The target is the bacterial replication terminator protein.

Target sequence: MPRIQELPLNFANLATMDNGKVDKLLKFHLQRIATDLLARPGDDSSRKVTIEFSFKPIMGSEGECEGVKAEIEAKSKIPVYRTKTYEMRVVNNGMLFNQDFPDAIDQPSLLPSEDEETEDHAN

Starting binder: SRLSVKIKIIFKILDDDGDSEYEMKYELEANAETPEEAAEEIEEAFEEFMDEFMEALEEFLESRS

Every structure and outcome described here is a model's prediction, not an experimental result.

The first mutant combines D16E and E43S. The binder's D16, in a loop, makes a backbone hydrogen bond to target K56, while E43, in its helix, rests against target F11. As far as predicted binding goes, the pair is neutral. Both contacts survive, suggesting that neither depends on the exact side chain. The starting design remains the current lead.

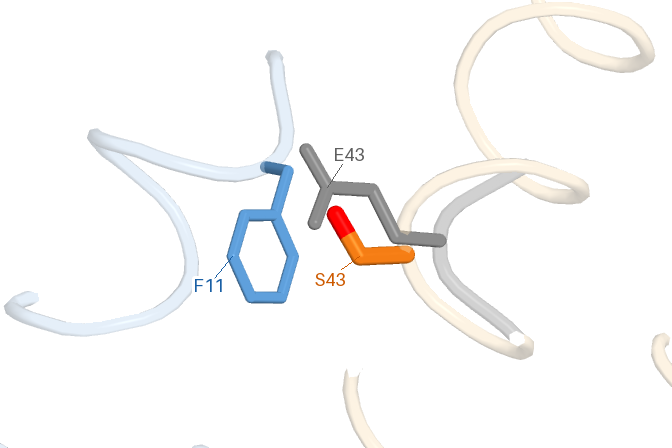
E43S beside target F11, with the old side chain in gray, the new one in orange and the target in blue. Throughout, dashed lines are the polar contacts of just the one model drawn; the text goes by what most predictions agree on, which may be fewer bonds.

L61T replaces a helix leucine that lies against target P57 and C65. The predicted call is that it reduces binding, so it is dropped. Threonine keeps C65 but loses P57, which binder F60 now touches, and farther away binder E47 loses its hydrogen bond to the target backbone. A shorter, more polar side chain probably covers this nonpolar patch less well.

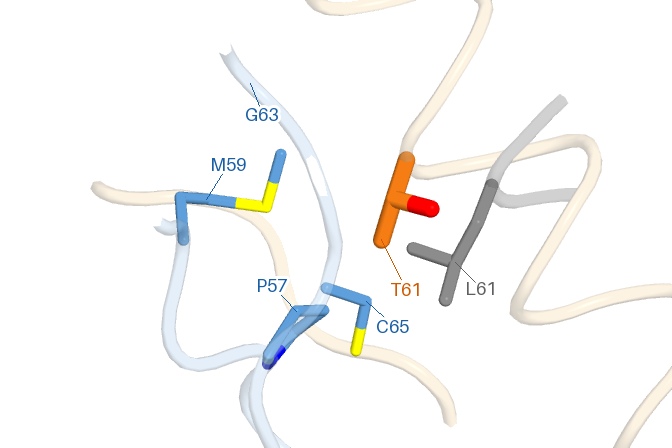
L61T with target P57, M59, G63 and C65.

One helical turn away, L57F changes a leucine that has no consistent contact with the target. This mutant is predicted to bind the target better and becomes the current lead. The new ring reaches target V68, so the likely gain is hydrophobic contact across a gap that leucine does not span.

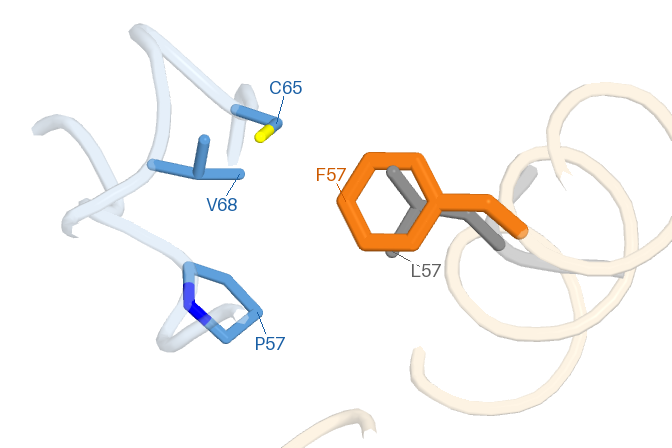
L57F with target P57, C65 and V68.

I7V, I9L and E47D come together. In the binder's strand, I7 grazes target V49 and I9 lies against target F53; in its helix, E47 only brushes target N10 and F11. With these substitutions in place, modelled binding rises, and all three are carried forward. V7 still makes little contact, but binder L9 settles against target I51, and D47 hydrogen-bonds to the backbone of target F11. Better strand packing or a better-placed carboxylate could be responsible, though their effects cannot be separated.

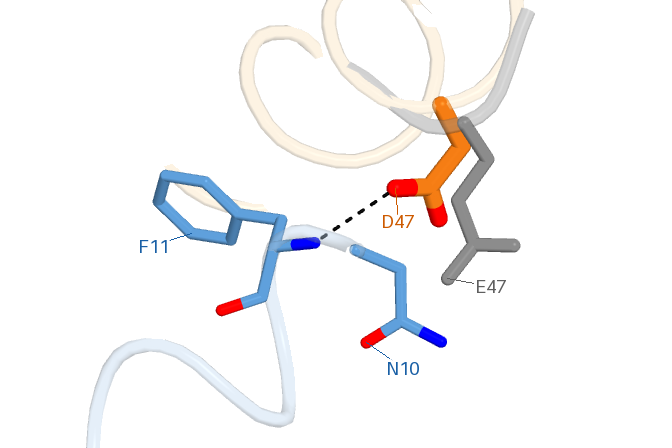
E47D with target N10 and F11.

K12F and F53M alter the strand and helix respectively. Binder K12 forms a salt bridge with target E52 and backbone hydrogen bonds with target F53 and F55, while the binder's own F53 leans on target F55. Binding drops sharply, according to the model, and the lead is unchanged. The mutant cannot be placed reliably on the target, so its contacts are unknown. Removing the charge pair, the helix's aromatic ring or both may be the cause.

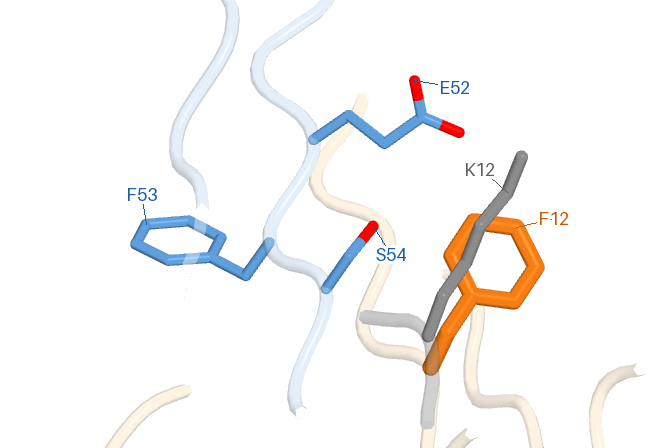
K12F with target E52, F53 and S54.

L14Y and F57Y introduce two tyrosines. Binder L14 lies across target S54 and K56 and pairs its backbone with F55, while binder F57 sits among target P57, C65 and V68. This mutant is a far weaker predicted hit than the current lead and is discarded. Again, no dependable bound structure emerges. A ring may be too bulky at position 14, or a hydroxyl costly to bury at 57.

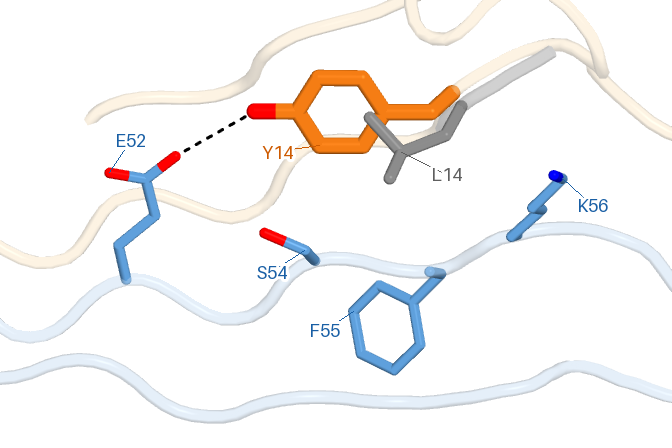
L14Y with target E52, S54, F55 and K56.

L14D changes the same strand leucine, along with P35K and F53W in the helix, where binder P35 skims target A34 and binder F53 meets target F55. For computed binding, the combination is detrimental, and it is not kept. D14 hydrogen-bonds to target S54, W53 still meets F55, and K35 finds no lasting partner. Binder D16 also loses its bond to target K56. The new hydrogen bond may not repay the loss of leucine's nonpolar surface, although the other substitutions could contribute.

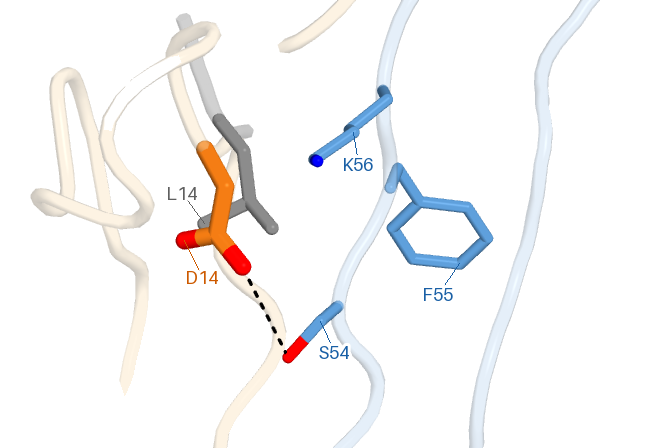
L14D with target S54, F55 and K56.

The next mutant pairs L14N with D47L, replacing the leucine over target S54 and K56 and the aspartate bonded to the backbone of target F11. The prediction is greatly reduced binding, so the lead stands. N14 retains only its backbone pairing with target F55, and L47, whose side chain cannot hydrogen-bond, hardly reaches F11. Each substitution gives up an interaction, and either loss could explain the decline.

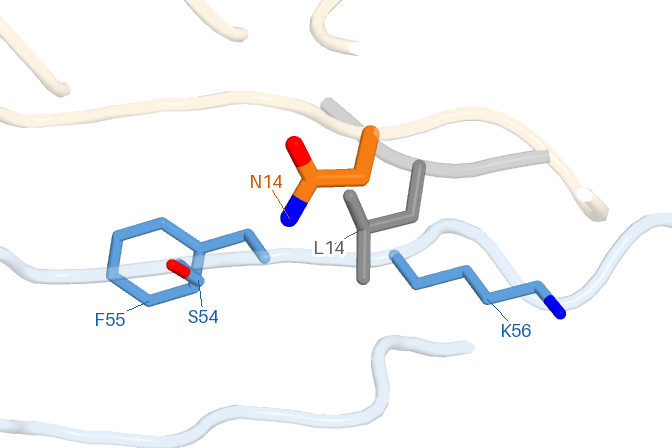
L14N with target S54, F55 and K56.

I10T and L61A change a strand isoleucine that covers target T50 and E52 and a helix leucine that touches target C65. This mutant is expected to bind much worse and is set aside. T10 holds its backbone hydrogen bonds and its contact with E52 but loses T50, while A61 scarcely reaches C65. Backbone pairing apparently needs support from side chains large enough to pack.

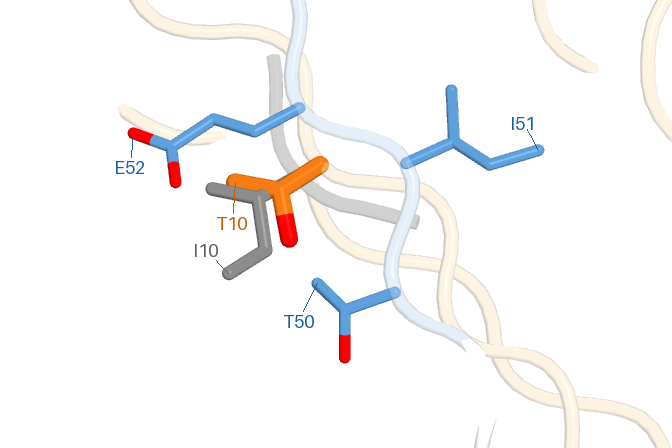
I10T with target T50, I51 and E52.

M50F and R64I both fall in the helix, where M50 rests on target L9 and R64 has no regular partner on the target. With both in place, predicted binding rises, making this mutant the current lead. F50 stays on target L9, and I64 remains out of contact. Elsewhere, binder P35 gains target L30 and Q31, binder L3 moves from target L37 to A34, and some other packing is lost. A rigid ring may cover L9 better than methionine does, but an indirect effect of I64 cannot be excluded.

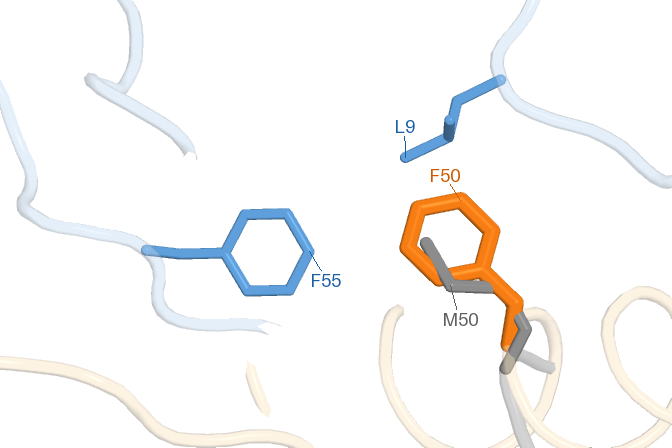
M50F with target L9 and F55.

K12R and L14I alter the strand lysine paired with target E52 and the leucine now touching target S54, F55 and K56. Binding holds steady in the model, and neither is adopted. Arginine preserves the salt bridge, and isoleucine still covers S54 and K56, although binder D16 loses its bond to K56. These positions seem to tolerate replacements that keep a positive charge at 12 and leucine-sized nonpolar bulk at 14.

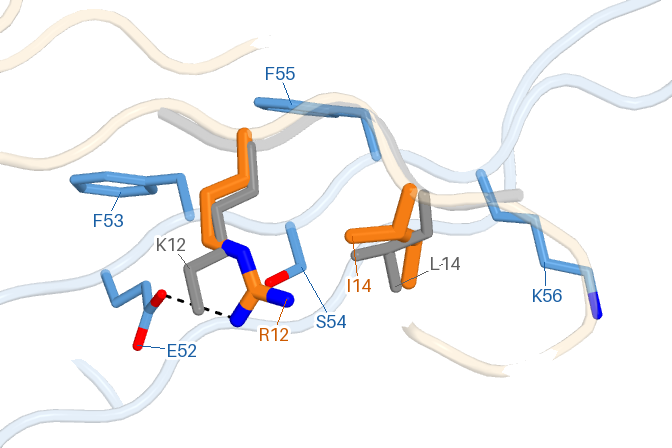
K12R and L14I with target E52, F53, S54, F55 and K56.

K8W comes with F53L. In the strand, binder K8 lies on target T50 and K48, close to the latter's like charge; in the helix, binder F53 contacts target F55. The mutant is a much weaker predicted hit than the current lead, which stays. W8 keeps the same packing partners and backbone bonds without the repulsion, whereas L53 no longer holds F55. That points toward the lost aromatic contact, without clearing the tryptophan.

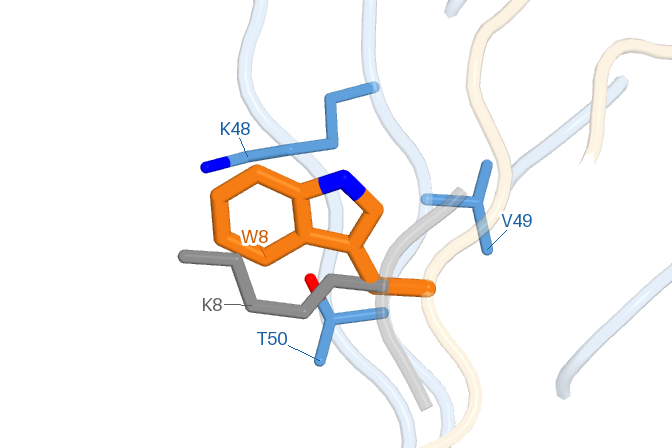
K8W with target K48, V49 and T50.

E43V replaces a helix glutamate that touches target F11 and L26 and sits near the negatively charged target D23. In terms of predicted binding, the substitution is neutral and is not retained. Valine contacts target F11 and L14, while binder A39 loses target L26. Relief of repulsion may be offset by lost packing, or this side chain may simply matter little.

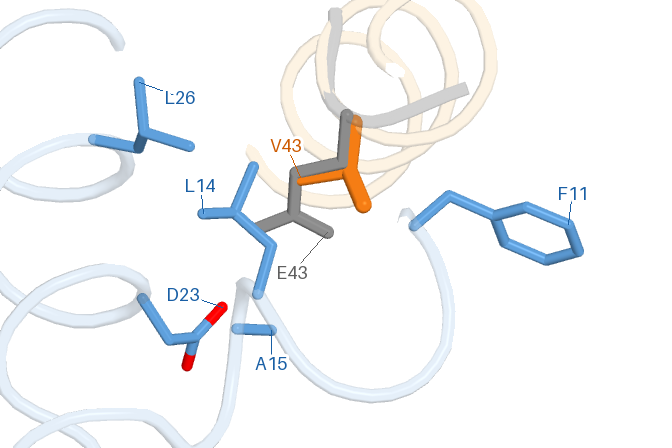
E43V with target F11, L14, A15, D23 and L26.

I13F and E44W put aromatic rings where the binder's strand touches target P57 and its helix touches target F11, respectively. The computed verdict is a large loss of binding, and both are dropped. F13 loses P57 and only grazes target F55, while W44 makes no stable contact. Extra bulk probably helps only where it points into space that can accommodate it.

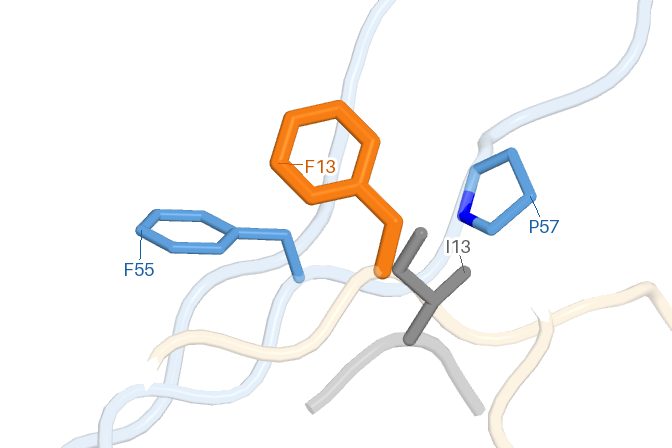
I13F with target F55 and P57.

L9M, L14V and I42Y change three hydrophobic residues. Binder L9 contacts target I51, binder L14 spans target S54 to K56, and I42 in the helix meets target L26 and L30. This mutant is modelled as binding far worse, leaving the lead as it is. M9 makes only glancing contact with I51, V14 loses S54, and Y42 trades its partners for target F11. Looser packing at several sites is a plausible cause, with no single substitution isolated.

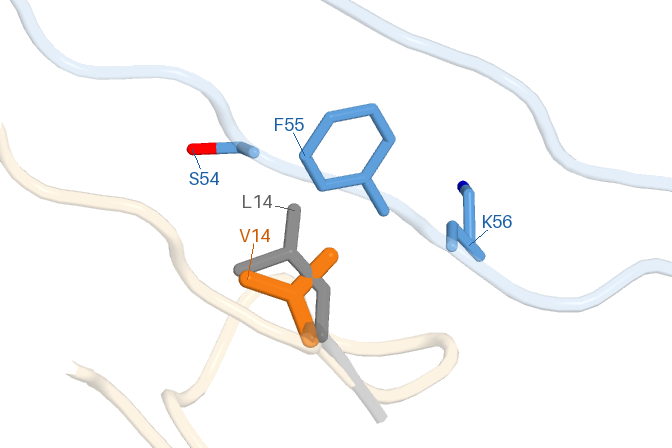
L14V with target S54, F55 and K56.

S4D, E44R and F53L replace a strand serine that brushes target L37 and helix residues resting on target F11 and F55, respectively. With these in place, predicted binding falls steeply, and none is kept. The binder shifts on the target, and D4 gains hydrogen bonds to target S46 and the backbone of R47, but R44 and L53 both lose contact. Both mutants containing F53L thus lose target F55, which strengthens the case for a ring at binder position 53.

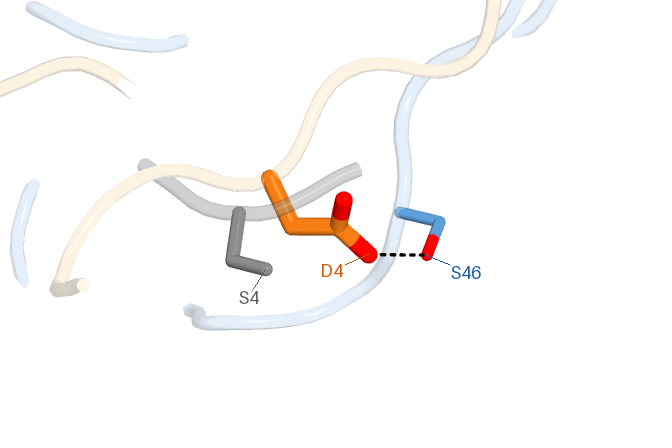
S4D near target S46, with the old binder superimposed on the new pose.

P35I and A39M sit one turn apart on the binder's helix, with P35 against target L30 and Q31 and A39 against target L26 and K27. Binding rises, according to the model, and this mutant becomes the current lead. Both positions keep their partners, while I35 adds target K27 and M39 adds target F11 and L30. Together, the larger nonpolar side chains probably fill the space against the target's helices more completely.

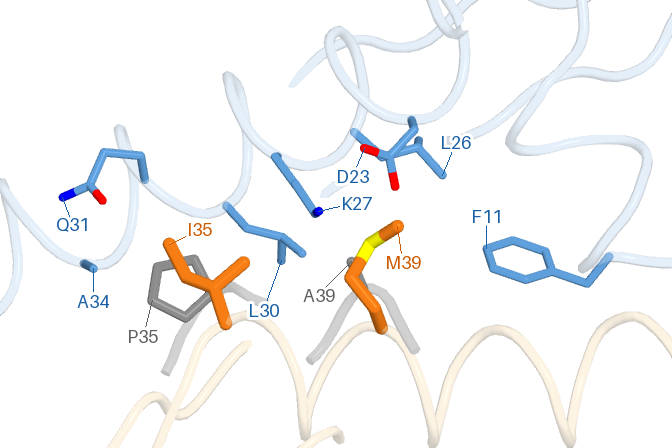
P35I and A39M with target F11, D23, L26, K27, L30, Q31 and A34.

S20V and E43S change a loop serine with no persistent target contact and the helix glutamate beside target F11. The mutant is a comparable predicted hit to the current lead and does not replace it. V20 stays out of contact and S43 still touches F11, in keeping with the earlier tolerance at position 43.

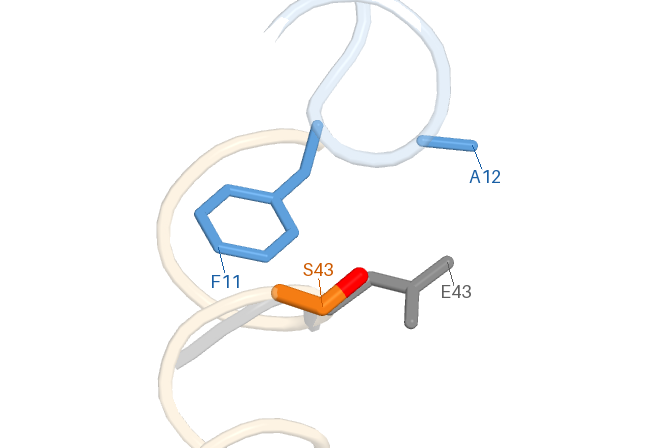
E43S with target F11 and A12.

The best design overall carries I7V, I9L, P35I, A39M, E47D, M50F, L57F and R64I. It is predicted to bind far better than the starting design, with a confidently modelled interface.

Final binder: SRLSVKVKLIFKILDDDGDSEYEMKYELEANAETIEEAMEEIEEAFDEFFDEFMEAFEEFLESIS

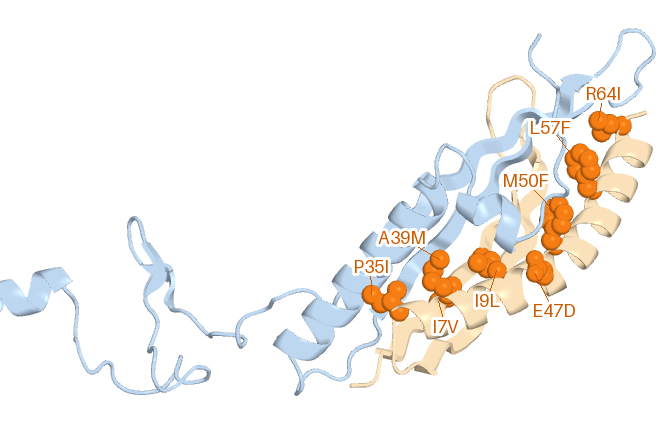
The final complex, with the target in pale blue, the binder in pale orange and side chains that differ from the start as orange spheres.

The predictions favor a binder whose strand pairs with the target's strand from R47 to F55, through backbone hydrogen bonds at binder positions 6, 8, 10, 12 and 14. They favor leucine or isoleucine at binder positions 9, 10, 13 and 14, and lysine or arginine at 12, opposite target E52.

Along the binder's helix, they favor sizeable nonpolar residues at 35 and 39 against target L26, K27, L30 and Q31, and aspartate at 47 to bond with the backbone of target F11. Phenylalanines at binder positions 50, 53 and 57 cover target L9, F55 and the P57 and V68 patch, respectively, with binder L61 on target P57 and C65. Binder F46, never varied, nestles among target N10, F11, L14 and F53. Of the retained substitutions, only L57F shows a predicted benefit in isolation, while binder position 43 accepts quite different side chains.

The predictions disfavor smaller or more polar residues at binder positions 10, 14 and 61, loss of the ring at 53 or the charge at 12, and aromatic residues at 13, 14 or 42. Apart from L61T, these warnings come from combined substitutions, so they remain inferences about any one position.